The target is a 3-alpha-(or 20-beta)-hydroxysteroid dehydrogenase from Actinomycetota.

Target sequence: MLAAAEAAATQFGGIDIVVNNASALDRSGTEELSMKRYDLMQDINTRGTFLLSKAAIPQLRKAANPHILTLSPPLNLSPVWVGAHLGYTLSKYGMSLCTVGLAEELKADGIAANSLWPRTLIDTAAVRNIIGGASQARTPEIIADAAYAILARPSRECTGNLFIDDEVLAAEGVTDLSGYQRGEGELALDIFVDPA

Starting nanobody, numbered sequentially along the chain: DVQLVESGGGLVQPGGSLRLSCAASGDVLSLVRAGWYRQAPGKQRELVATIKYSGSTNYADSVKGRFTISRDNAKNTVYLQMNSLRPEDTAVYYCNAYILPRDPGLMEYWGQGTLVTVSS

All structures and changes in binding described here are computational predictions, not laboratory measurements.

The first mutant is L106->S in the binder's CDR3. The starting nanobody has no reliable placement on the target, so the leucine has no known partners. Predicted affinity decreases, and the start remains the parent sequence. The mutant is not placed reliably either, leaving no contacts to explain the drop.

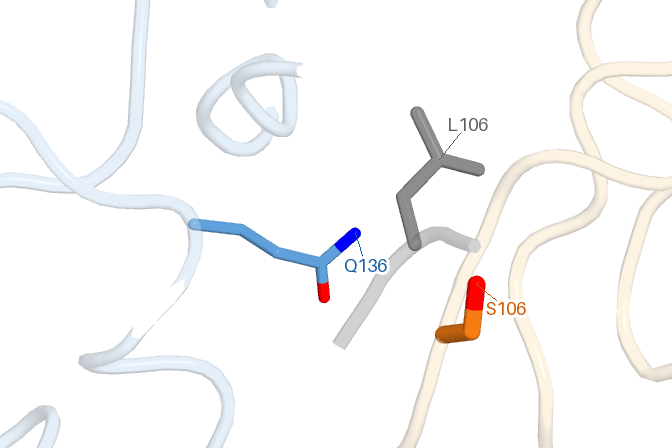
L106->S near target Q136, with the old binder laid onto the new pose, the old side chain in gray, the new one in orange and target residues in blue. Each close-up shows one of several predicted models, with close polar atoms joined by dashes; some don't hold up in repeat predictions, and the text doesn't count them.

Y98->W changes another CDR3 residue with no assignable contacts. Predicted affinity increases, and this mutant becomes the parent sequence. The binder now has a defined pose, with W98 against target L189 and P195. The larger indole ring probably covers these nonpolar loop residues better than tyrosine can.

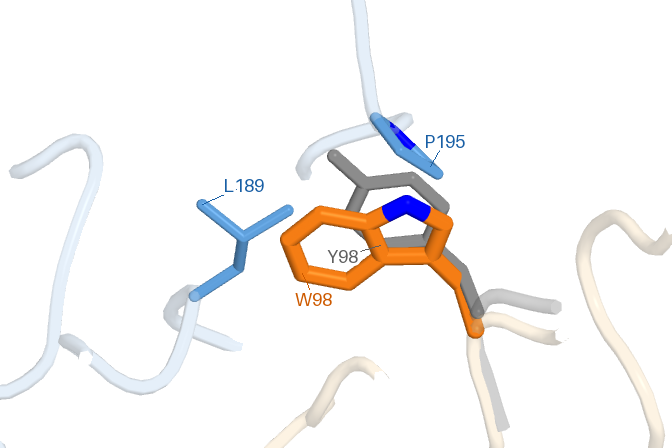
Y98->W with target L189 and P195.

L29->G removes a CDR1 side chain that only grazes target H85. Predicted affinity falls sharply, and the pose becomes uncertain. So light a contact hardly explains the loss; the leucine may also support the shape of CDR1, which glycine would loosen.

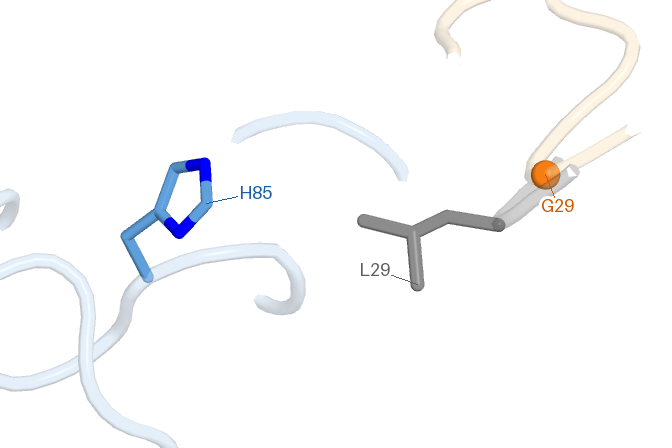
L29->G with target H85.

L106->S returns, now alongside W98. Here the leucine lies against target W81, L189 and P195, and its backbone hydrogen-bonds to the backbone of L189. There is a large decrease in predicted affinity. No dependable pose remains, which suggests that this parent sequence relies on nonpolar packing that a small serine cannot supply.

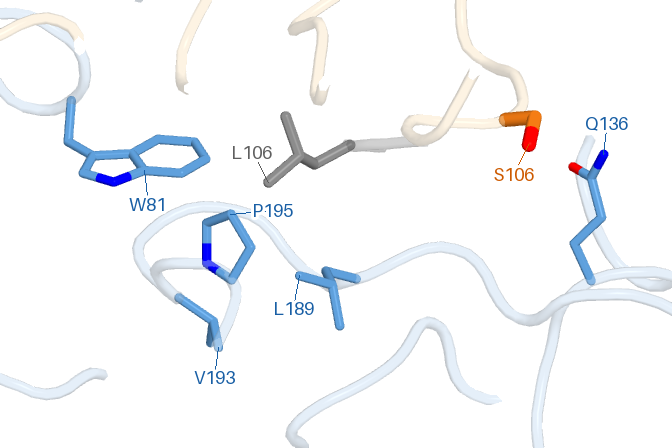
L106->S laid onto the earlier design's pose, with target W81, Q136, L189, V193 and P195.

In CDR2, Y53->K replaces a ring that rests on target V80. Predicted affinity decreases steeply, and the binder loses its defined placement. A flexible, charged lysine is probably a poor substitute for a flat aromatic surface against this helical valine.

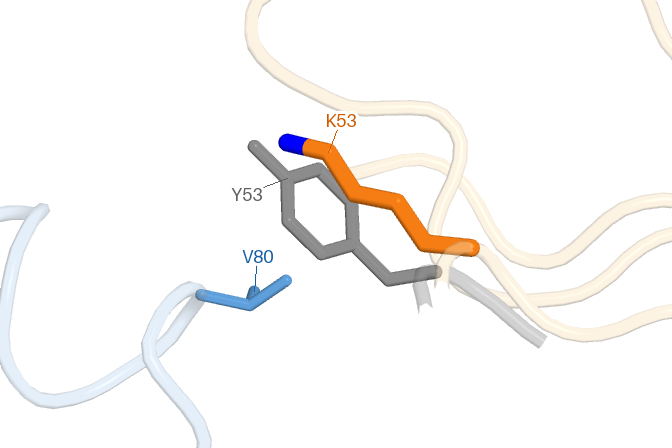
Y53->K with target V80.

G105->Y/L106->P/M107->K rewrites a stretch of CDR3. G105 brushes target L121 and L189, L106 has its packing and backbone bond to L189, and M107 lies against target Q136 and A188. The mutant has lower predicted affinity and is set aside. Its pose is unresolved. Proline lacks a backbone NH, tyrosine adds bulk and lysine adds charge, but their effects cannot be separated.

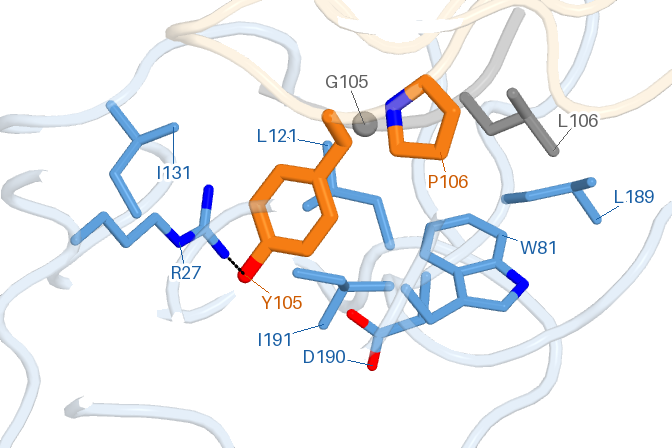
L106->P and G105->Y, with target residues including W81, L121 and L189.

R33->W replaces a CDR1 arginine that hydrogen-bonds to the backbone of target A196, the end of the chain shown. Predicted affinity drops greatly, and the pose is no longer trustworthy. The rigid indole likely cannot reproduce the reach and hydrogen bonding of arginine.

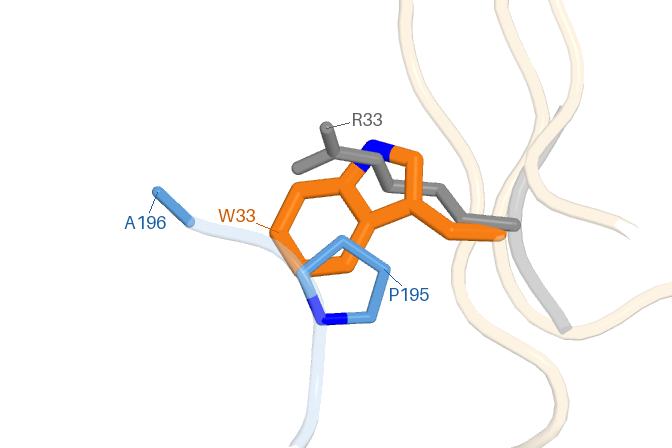
R33->W with target P195 and A196.

R33->E puts the opposite charge on the same partner of target A196. Predicted affinity decreases, again without a clear pose, so R33 stays. Glutamate cannot donate a hydrogen bond to a backbone oxygen, and both results at this position fit a need for a long, positively charged donor.

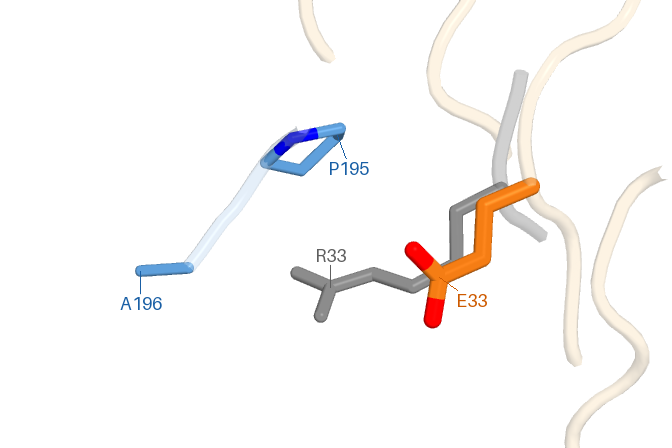
R33->E with target P195 and A196.

G105->R changes only the glycine that skims target L121 and L189. Predicted affinity goes down, and the placement becomes doubtful. There may be little room for a large side chain here, or the loop may need a backbone conformation that glycine adopts most easily.

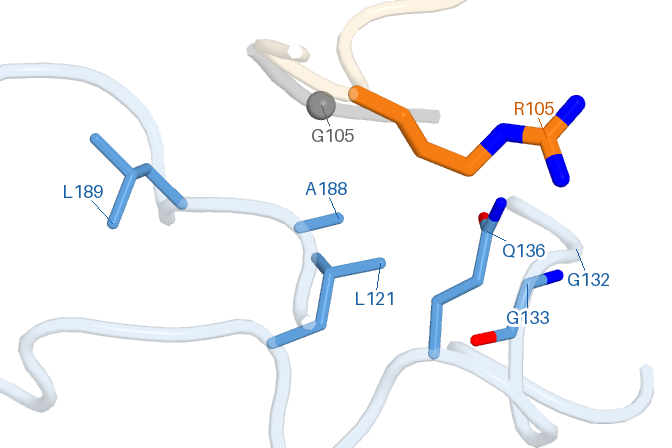
G105->R, with target residues including L121, Q136 and L189.

E108->N replaces a CDR3 glutamate that sits close to the like charge of target E186. Predicted affinity rises, and the parent sequence now carries W98 and N108. The asparagine makes only light contact with E186, so the gain probably comes from relieving repulsion.

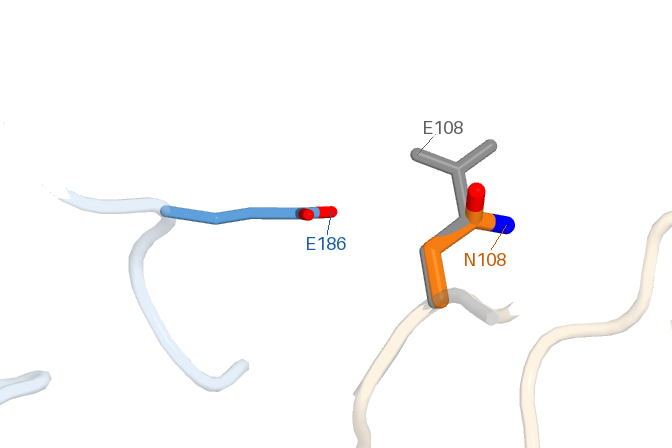
E108->N with target E186.

L100->F enlarges a CDR3 residue that leans on target W81. The result is a decrease in predicted affinity. F100 keeps W81 and reaches target A84 and I191, but binder V32 loses its packing on target V80, and binder P104 loses its backbone hydrogen bond to target R27. The ring seems to gain its contacts by displacing other parts of the binder.

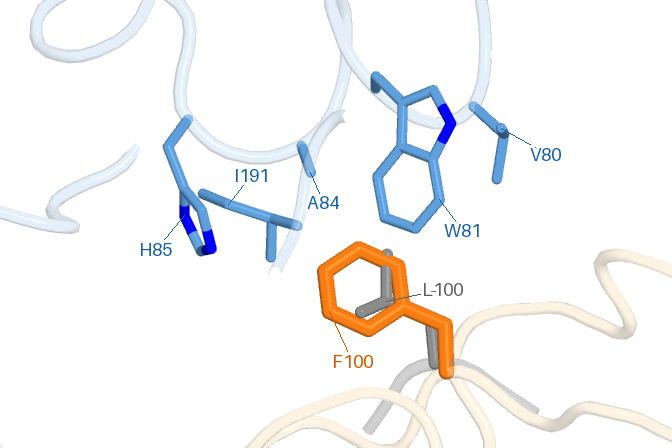
L100->F with target V80, W81, A84, H85 and I191.

L31->I alters a CDR1 residue with no consistent target contact. Predicted affinity is essentially unchanged, and the parent sequence is kept. Isoleucine finds no steady partner either, as expected for a conservative replacement away from the contact surface.

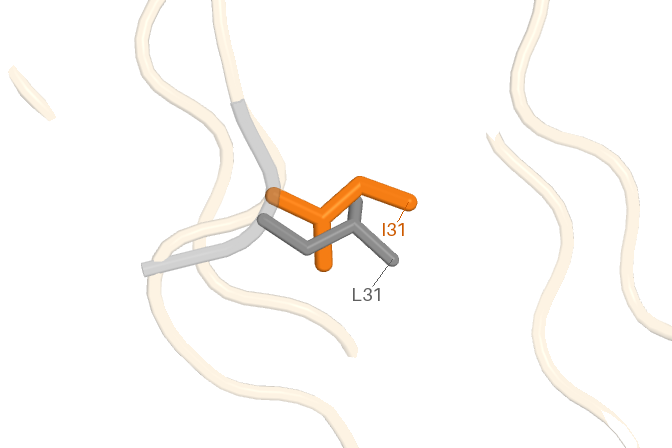
L31->I, with no target residue close enough to be drawn.

Y53->H/R102->S/L106->E spans CDR2 and CDR3. Y53 covers target P79 and V80, R102 lightly meets target R27 and H85, and L106 still lies against target W81, L189 and P195 with its backbone bond intact. Predicted affinity decreases markedly, and no credible pose emerges. A charge among the nonpolar neighbors of position 106 is a plausible cause, as is the smaller, more polar ring at 53, but no replacement is isolated.

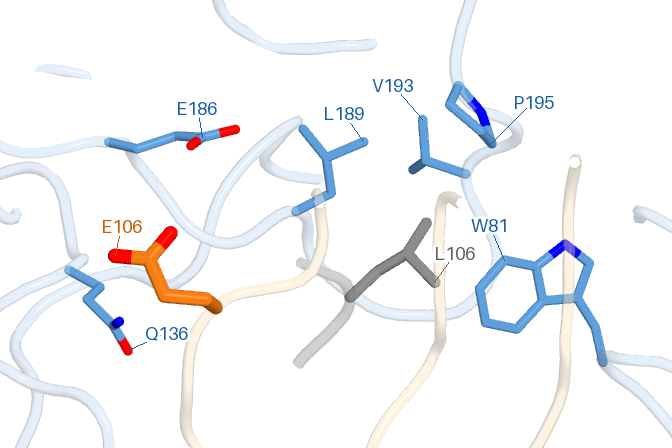
L106->E laid onto the earlier design's pose, with target residues including W81, L189 and P195.

P104->L replaces a CDR3 proline that contacts target L121, G132 and G133 and hydrogen-bonds through its backbone to target R27. Predicted affinity increases, and L104 joins the parent sequence. The leucine keeps the hydrogen bond and lies against target I131 and G132, while binder D103 loses both its salt bridge to R27 and its contact with I131. Better nonpolar packing or a freer backbone may outweigh those losses, though the contacts alone do not settle it.

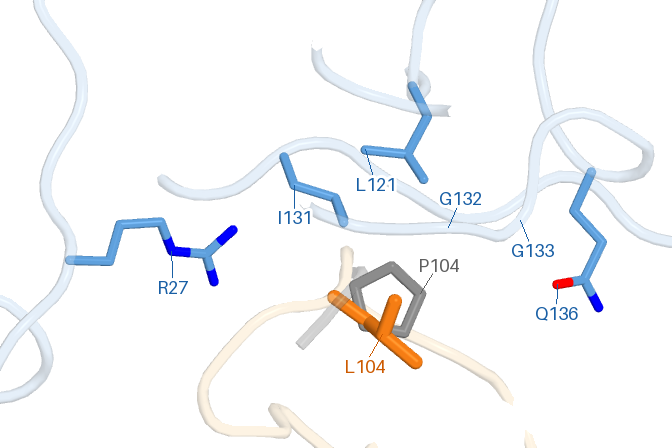
P104->L, with target residues including R27, L121, I131 and G132.

L100->G strips away the side chain that meets target W81. Predicted affinity declines. G100 only just reaches target V80. Binder P101 now contacts target W81 and A84, and D103 recovers its salt bridge, but binder V32 loses W81 and Y53 loses target P79. With both glycine and phenylalanine disfavored, position 100 appears to suit a medium-sized nonpolar residue.

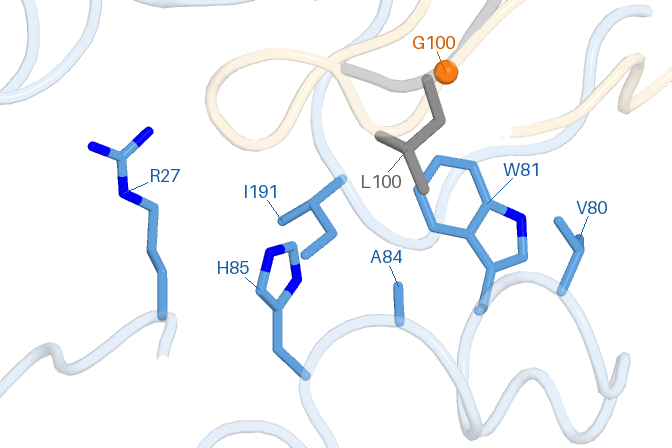
L100->G, with target residues including V80, W81 and A84.

M107->F replaces the methionine lying against target Q136 and A188. Predicted affinity improves, and the replacement is carried forward. F107 keeps both partners and adds target L121. Nearby, binder D103 regains its salt bridge with target R27, and L104 now also packs against that arginine. The rigid ring probably fills this site more fully and helps seat the neighboring loop residues.

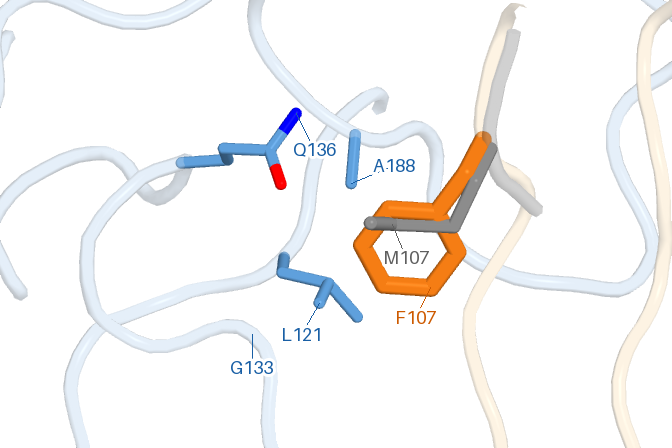
M107->F with target L121, G133, Q136 and A188.

S30->G/L100->I/L106->S combines CDR1 and CDR3 replacements. S30 has only glancing contact with target V80, L100 rests on target W81, and L106 packs against target W81, L189 and P195 while bonding to the L189 backbone. Predicted affinity increases, and all three enter the parent sequence. G30 still grazes V80, and I100 spreads across V80, W81 and A84, although binder V32 loses V80. S106 keeps W81 and the backbone bond but gives up the other packing.

Since L106->S alone lowers predicted affinity in earlier backgrounds, its effect may depend on context. Broader packing by I100, or the anchor already provided by F107, could make the leucine dispensable, but no single replacement can be credited.

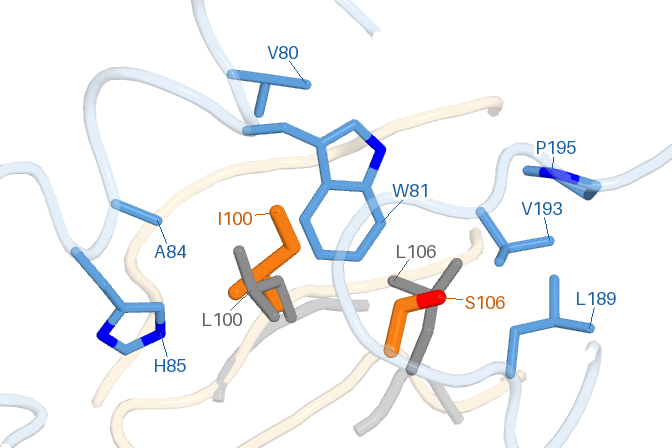
L106->S and L100->I, with target residues including V80, W81, A84 and L189.

S106->H enlarges the serine that touches target W81 and bonds to the backbone of target L189. Predicted affinity falls substantially, and the mutant is dropped. H106 keeps both interactions, packs against L189 and hydrogen-bonds to the backbone of target V193. Binder N108 also gains a hydrogen bond to target E186, while D103 loses contact with target I130. These mostly added contacts do not explain the result, though partly burying a bulky polar ring may be costly.

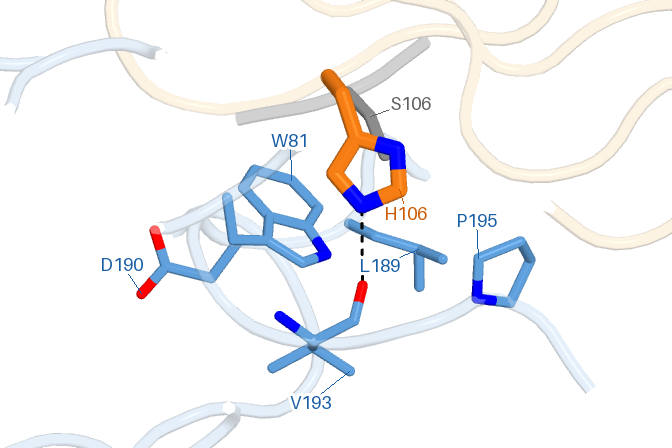
S106->H with target W81, L189, D190, V193 and P195.

The best design overall is S30->G/Y98->W/L100->I/P104->L/L106->S/M107->F/E108->N. Its predicted affinity is far higher than that of the start, and its interface is modelled with confidence.

Final sequence: DVQLVESGGGLVQPGGSLRLSCAASGDVLGLVRAGWYRQAPGKQRELVATIKYSGSTNYADSVKGRFTISRDNAKNTVYLQMNSLRPEDTAVYYCNAWIIPRDLGSFNYWGQGTLVTVSS

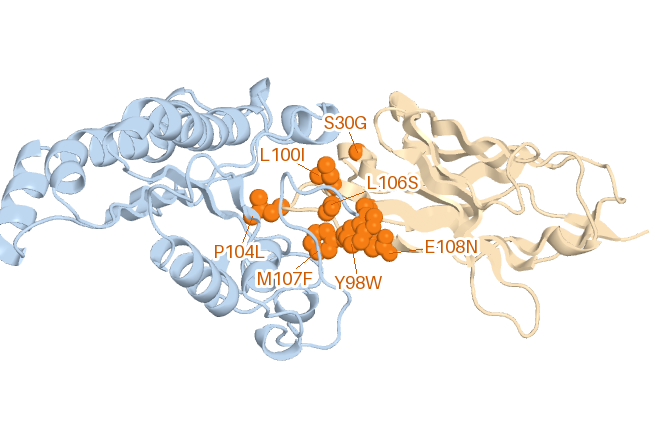
The whole final complex, with the target in pale blue, the binder in pale orange and side chains that differ from the start as orange spheres.

Against this target, the predictions favor a largely nonpolar interface led by CDR3. The target's helical patch of P79, V80, W81 and A84 is covered by binder L29, V32, Y53 and I100, and it appears to want an aromatic ring at 53, a retained side chain at 29 and a medium aliphatic residue at 100. Large aromatics suit the neighboring sites, with binder W98 on target L189 and P195, and binder F107 on target L121, I131, Q136 and A188. Leucine is preferred to proline at 104, where it finally lies against target L25 and R27.

The favored polar contacts are binder R33 to the backbone of target A196, the salt bridge from binder D103 to target R27, and the backbone bond from binder position 106 to target L189. Position 106 takes leucine or, in the final context, serine. Position 108 does better with neutral asparagine beside target E186.

The predictions argue against negative charge at 108, tryptophan or glutamate at 33, lysine at 53, glycine at 29 or 100, phenylalanine at 100, a large side chain at 105 and histidine at 106. Added contacts do not by themselves raise predicted affinity, so each replacement is best judged by how the whole interface responds.